User: A tryptophan sits on a strand of my target, a cupin domain-containing protein from Actinomycetota, right where an 83-residue minibinder is modelled to dock. How do the two meet?

The target is MSDDNIWTDEWDEGEDWSGGGGNAKRLPYAERLGATVYELGPGNFVPYHFHHASEEMLVVLDGEMTMKTEDGERHVRHGEVVIFPVGPVGAHGFRIEGDGRCRYLMASSWQTPEVAEYPELGQITAQAPTGSQTGDRLWLIYDVPKQDDG

The starting binder is MLIAVAEVGNVRIEVYEEPNSLGFRFKVSPDADKDDIIEALLEVLDALENGKSPKIYILTPDGKPREPTPEEKERFKRILRRR

Predicted starting complex, target first:
């Protein structure tokens, strides 16, 4: 069982959908603000993507990783803060070099419905609340048409 | 350029073709009906005309995917009925 602490190793169970790996701990989300603690290690990554509804803030808590944005790739290390606006200008992806590790907090302005685009995967994902008392969400994965390819 | 739009109740979703994105715009009132949100999302994605159906899952609060139950599938089919 996870806890509401950025420094402990009490992670949520299960795998993420993207296959990028790593650990995550979802902190209690409010209506319009939420945060998740992540830790990425060797071989882990977050695919390059951006959101259409929610703004995000990265706070690197420990270690370092490579961050990809529209401006290219650069290292980010503990103490750095990065704001990701909605749209392609806020696109980001992360990867771990070699045997490194990075623990970070990702805060979100948490909005629904939400659509994220994954340009390198040719996919988008969409989320909407289902109205259930458990807080489940509808989640769609959709291949983006390649208009240039016909 | 606007390439798709869905408007269901107090929910409007627009999609613009942009050089490196499908520029989604959401106009959703705070008390919008959840079924209207789902219908608008599915309608606008269908309007993109790529010939593929979306993969549909349910995410638990922890972000874990599962298949929809038969009851959930029936609900989504009802939402998707045509005008």
């Amino acid at each position: 069982m996870s806890d509401d602490n950025i420094w402990t190793d009490e992670w949520d169970e299960g795998e993420d959908w993207s296959g990028g790996g790593g650990n995550a701990k979802r902190l209690p989300y409010a209506e319009r603000l939420g945060a998740t603690v992540y830790e990425l290690g060797p071989g882990n990554f977050v695919p390059y993507h951006f959101h259409h509804a929610s703004e995000e803030m990265l706070v690197v808590l420990d270690g370092e990783m490579t961050m990809k944005t529209e401006d290219g790739e650069r290292h980010v290390r503990h103490g750095e803060v990065v704001i990701f606006p909605v749209g392609p200008v806020g696109a980001h992806g992360f990867r771990i070099e070699g045997d490194g590790r990075c623990r970070y907090l990702m805060a979100s302005s948490w909005q629904t419905p939400e659509v994220a685009e994954y340009p390198e995967l040719g996919q988008i994902t969409a989320q909407a609340p289902t109205g259930s008392q458990t807080g489940d969400r509808l989640w769609l994965i959709y291949d983006v048409p390649k208009q240039d390819d016909g | 350029m606007l390439i798709a739009v869905a408007e269901v109740g107090n929910v409007r979703i627009e999609v613009y073709e942009e050089p490196n994105s499908l520029g989604f715009r959401f106009k959703v009132s705070p008390d919008a009906d959840k079924d209207d949100i789902i219908e608008a999302l599915l309608e606008v994605l269908d309007a993109l005309e790529n010939g593929k159906s979306p993969k549909i899952y349910i995410l638990t609060p922890d972000g874990k995917p599962r298949e929809p139950t038969p009851e959930e599938k029936e609900r989504f089919k009802r939402i998707l009925r045509r005008r």

Expert: The binder's fourth strand pairs with that strand through backbone hydrogen bonds to target Arg137, Trp139 and Ile141. Its third strand and first helix cover a neighbouring, largely nonpolar surface. All structures and outcomes here are computed, and none comes from measurement. Each trial is compared with the template, the best design so far.

User: What does K34Y do?

Expert: Its predicted effect is positive, so it enters the template. In the first helix, binder Lys34 lies against target Pro129 and Gly131. Tyrosine keeps both contacts and adds Thr130, perhaps because a broad ring covers this loop more fully.

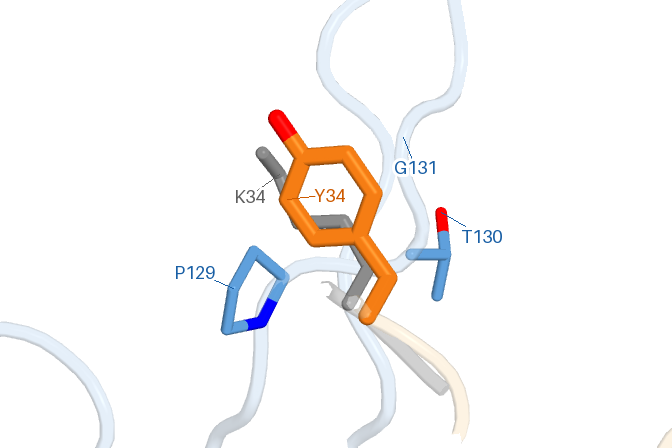
K34Y is shown with the old side chain gray, the new one orange, and target Pro129, Thr130 and Gly131 blue. These views use one predicted model apiece and draw its polar contacts as dashes; the text counts only contacts that most of the models share.

User: And N50L?

Expert: The predicted effect is again positive, and the replacement is kept. Binder Asn50, in a loop, touches target Pro145, whereas leucine rests on Tyr142 and Val144. These hydrophobic side chains plausibly suit leucine better than a polar amide, though contacts also shift elsewhere.

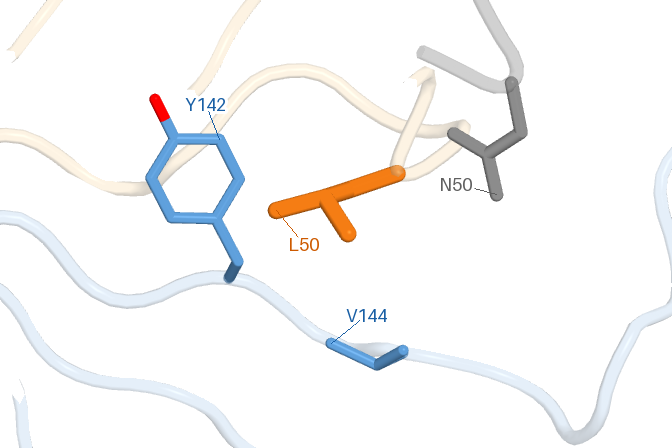
N50L appears beside target Tyr142 and Val144, with the old binder laid onto the new pose.

User: What about S21Y+Y34N?

Expert: The pair is neutral in the prediction, so the template stands. Binder loop position 21 still meets target Phe50 and Pro88, and binder Asn34 retains the tyrosine's partners. A ring at 34 may be dispensable, or the replacements may offset each other.

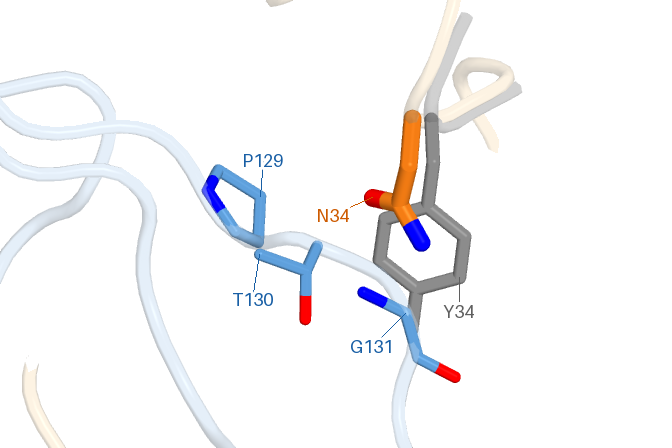
Y34N is shown against target Pro129, Thr130 and Gly131.

User: How does V28I fare?

Expert: No real change is predicted, and valine stays. Either side chain on the binder's third strand touches target Pro113, and the extra carbon finds no new partner.

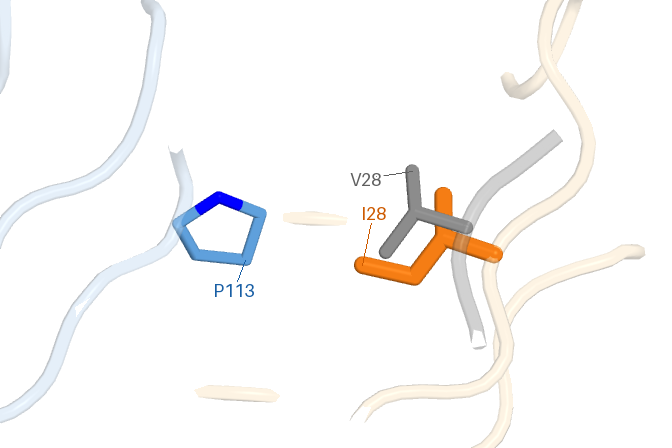
V28I is drawn next to target Pro113.

User: What happens with S21R+L41K?

Expert: The predicted effect is strongly negative, and the pair is dropped. In the template, binder Ser21 touches target Phe50 and Pro88, while Leu41 in the binder's first helix sits on target Ala126. The variant cannot be placed reliably, so its contacts are unknown. Burying a lysine's charge could be costly, but this trial cannot separate the two replacements.

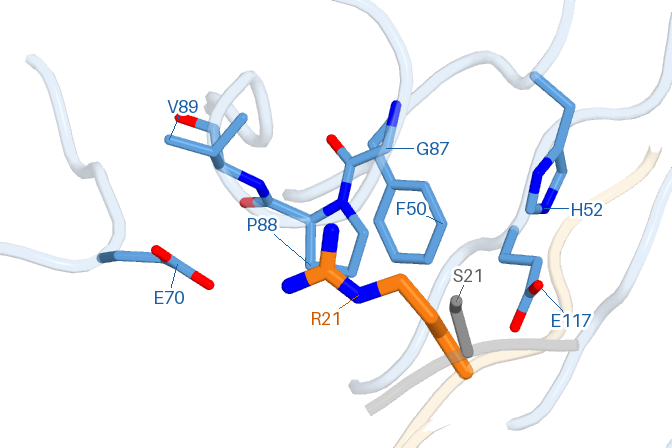
S21R, laid onto the earlier pose, is shown among target residues including Phe50, His52, Pro88 and Glu117.

User: And L59P?

Expert: A large negative effect is predicted, so leucine remains. Binder Leu59 makes a backbone hydrogen bond with target Arg137 and leans on both Arg137 and Trp139. Proline keeps only the Trp139 contact. It lacks an amide hydrogen and constrains the backbone, which probably disrupts the strand pairing.

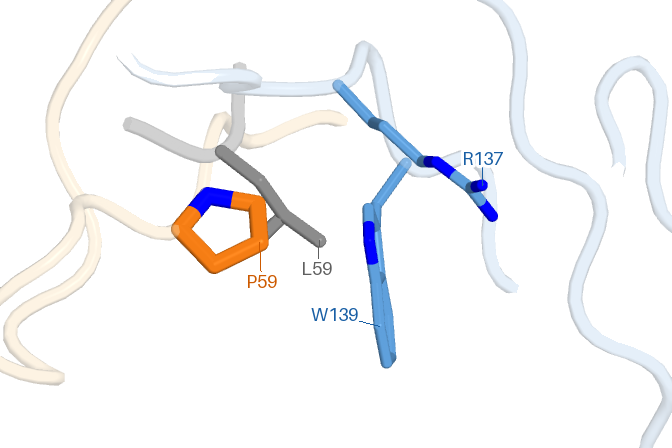
L59P is shown with target Arg137 and Trp139.

User: What comes of I56M+K64R?

Expert: Their predicted effect is neutral, and neither is kept. On the binder's fourth strand, Met56 adds target Leu138 to isoleucine's contact with Leu140, but binder Ile58 loses Leu138, possibly an even trade. Binder position 64 only grazes target Gly14 either way.

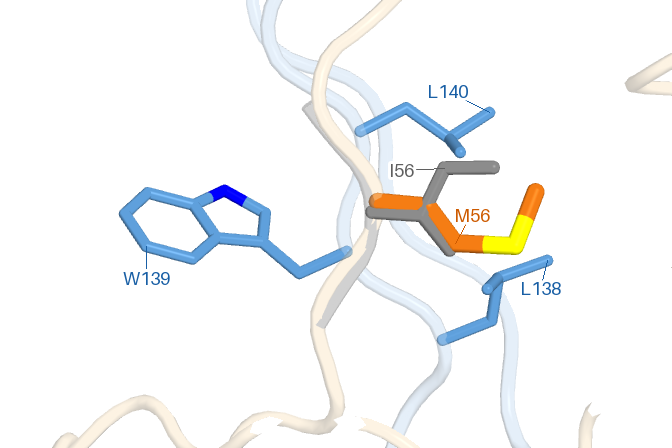
I56M appears alongside target Leu138, Trp139 and Leu140.

User: How about L50D+L59G?

Expert: The prediction is strongly negative, leaving the template as it is. Binder Asp50 gives up target Tyr142 and Val144 without finding a stable partner. Binder Gly59 retains the backbone bond to target Arg137 but loses the packing against Arg137 and Trp139, and binder Tyr57 also loses Trp139. Either loss of nonpolar packing could contribute.

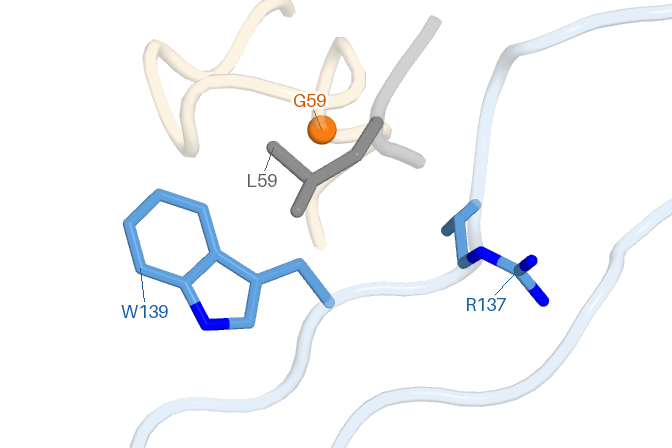
L59G is drawn with target Arg137 and Trp139.

User: What does L59Y do?

Expert: It comes out neutral in the prediction and is not adopted. Like leucine, tyrosine bonds to the backbone of target Arg137 and covers Arg137 and Trp139, although binder Tyr57 loses its Trp139 contact. A larger side chain seems to fit without adding anything overall.

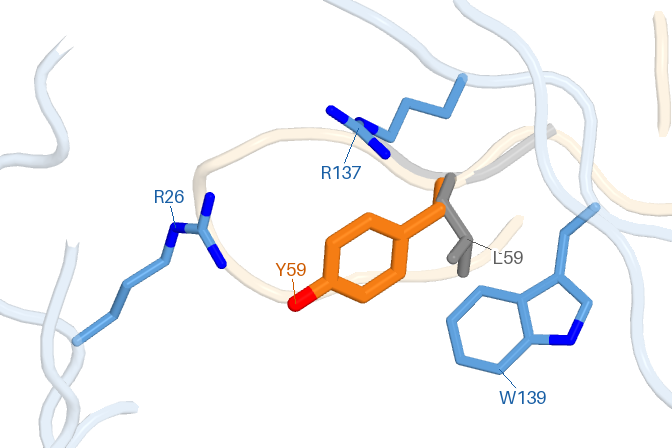
L59Y is shown near target Arg26, Arg137 and Trp139.

User: And K55I?

Expert: The predicted effect is negligible, so lysine stays. This position on the binder's fourth strand meets target Ile141 through a backbone hydrogen bond, which both residues supply.

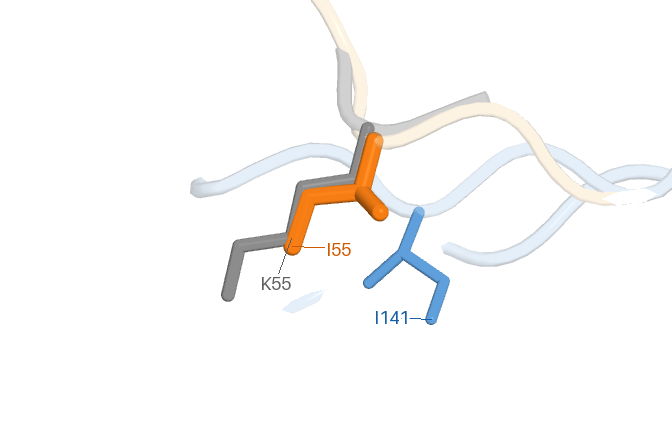
K55I appears beside target Ile141.

User: What about F26V+F76N?

Expert: Together they have a negative predicted effect and are discarded. On the binder's third strand, Phe26 spans target Ala53, Pro113 and Glu114, while valine reaches only Pro113. In its second helix, Phe76 rests on target Leu138, which asparagine hardly reaches. Both rings plausibly fill space at the interface, but their separate shares are unknown.

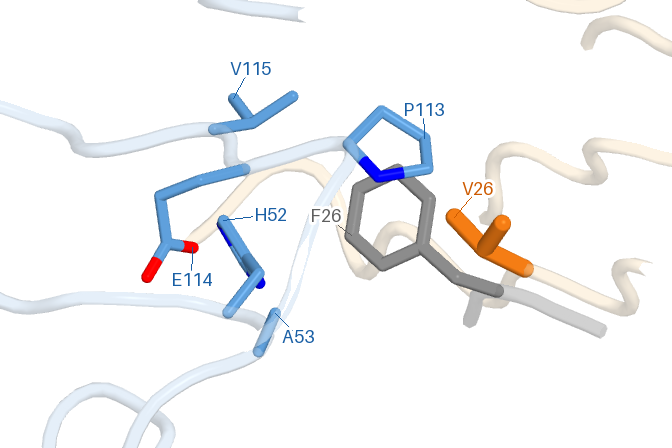
F26V is shown with target His52, Ala53, Pro113, Glu114 and Val115.

User: How does I37F turn out?

Expert: The effect is predicted to be negative, so isoleucine remains. Both residues reach from the binder's first helix to target Pro113 and Pro129, while elsewhere binder Ile58 loses target Leu138. That loss also occurs in a neutral trial, so the contacts do not explain the result. The ring may simply fit less well.

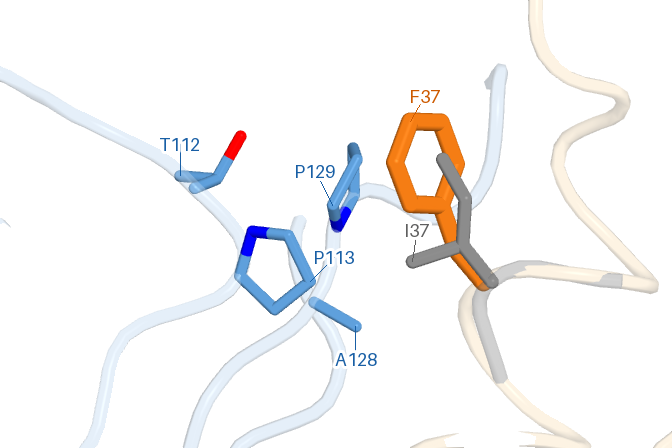
I37F is drawn among target Thr112, Pro113, Ala128 and Pro129.

User: And P54V?

Expert: The prediction is essentially unchanged, and so proline stays. Valine in this binder loop touches target Leu140 and Tyr142, as proline does. Binder Gly51 gains a backbone bond to target Asp143 while binder Ile58 loses target Leu138, so a new hydrogen bond need not bring a net gain.

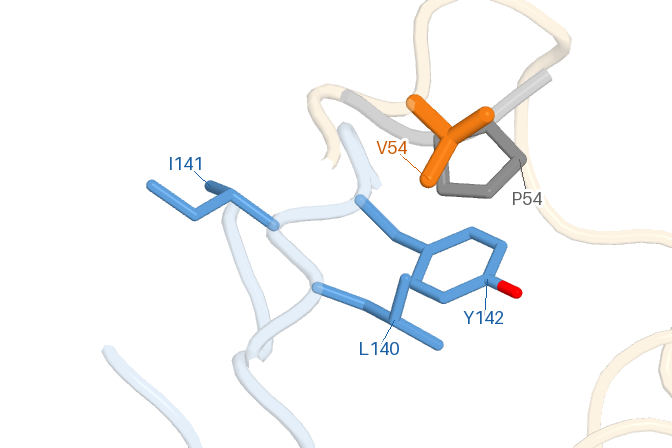
P54V appears with target Leu140, Ile141 and Tyr142.

User: What does L50D do alone?

Expert: Its predicted effect is negative, and leucine is retained. Aspartate again abandons target Tyr142 and Val144, supporting the idea that this patch prefers a nonpolar partner. The setback is smaller than with L50D+L59G, which suggests that glycine at binder position 59 adds its own cost in that pair.

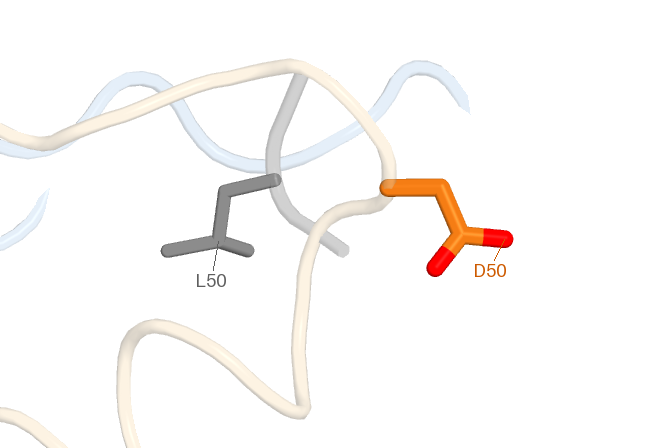
L50D is shown with the old binder laid onto the new pose and no target residue near enough to draw.

User: What happens with S21G+T60G?

Expert: A positive effect is predicted, and both replacements join the template. Binder Gly21 loses serine's contacts with target Phe50 and Pro88, while position 60, on the fourth strand, only brushes target Asp136 and Arg137 before and after. The contacts do not account for the gain. Glycine might ease the backbone into a better shape, but neither replacement can be credited alone.

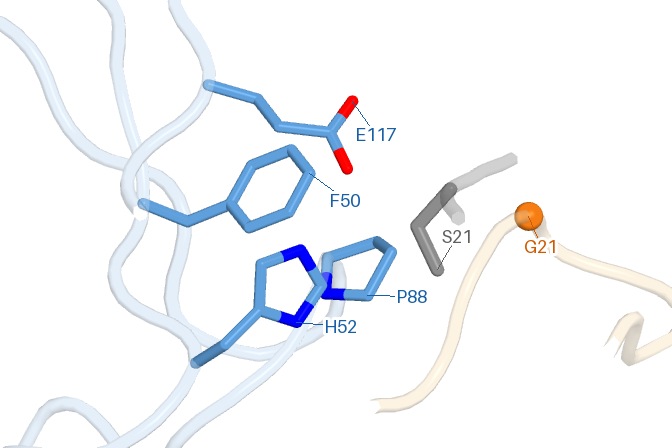
S21G is drawn near target Phe50, His52, Pro88 and Glu117.

User: How about I38Y+L45V?

Expert: This pair has a strongly negative predicted effect and is left out. In the binder's first helix, Tyr38 keeps isoleucine's contact with target Leu138 and adds Leu140, while binder Val45, like leucine, touches target Tyr142. These contacts offer no clear cause. Crowding at 38, or valine's shorter reach and lower helix preference at 45, could be responsible.

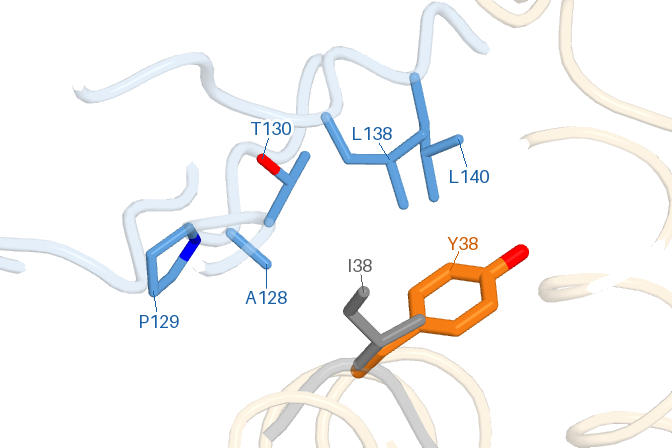
I38Y is shown among target Ala128, Pro129, Thr130, Leu138 and Leu140.

User: And K64N?

Expert: The predicted effect is neutral, so the template holds. On the binder's fifth strand, Lys64 skims target Glu13 and Gly14. Asparagine forms a hydrogen bond to the Glu13 backbone, which may do little more than replace a bond to water.

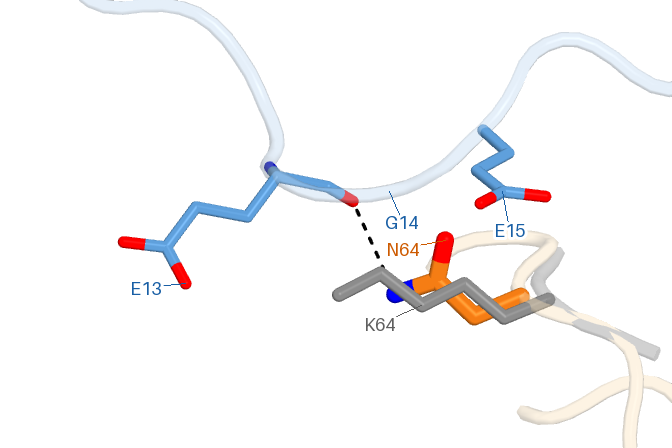
K64N appears beside target Glu13, Gly14 and Glu15.

User: Which design is best overall?

Expert: The one carrying S21G+K34Y+N50L+T60G, which is predicted to be far better than the start and has a confidently modelled interface.

Its sequence is MLIAVAEVGNVRIEVYEEPNGLGFRFKVSPDADYDDIIEALLEVLDALELGKSPKIYILGPDGKPREPTPEEKERFKRILRRR

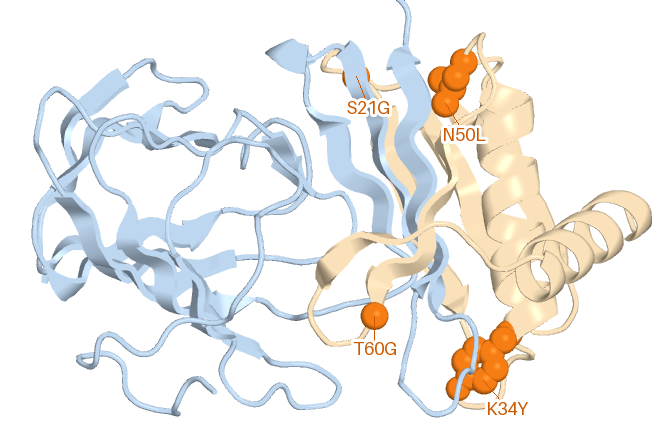
The whole final complex shows the target pale blue and the binder pale orange, with side chains that differ from the start as orange spheres.

User: What does this target want from a binder?

Expert: The predictions favor a strand whose positions 55, 57 and 59 pair with target Ile141, Trp139 and Arg137. Binder position 55 accepts lysine or isoleucine, while 59 appears to need a substantial side chain, such as leucine or tyrosine, over the target's tryptophan.

Around that strand, they favor binder Leu50 against target Tyr142 and Val144, and binder Tyr34 over the target loop at Pro129, though asparagine may serve there too. Glycines at binder positions 21 and 60 are favored as a pair.

On the binder, the predictions argue against proline at 59, aspartate at 50, phenylalanine in place of Ile37, and probably glycine at 59. They also support keeping its nonpolar Phe26, Ile38, Leu41, Leu45 and Phe76, although that evidence comes only from paired replacements.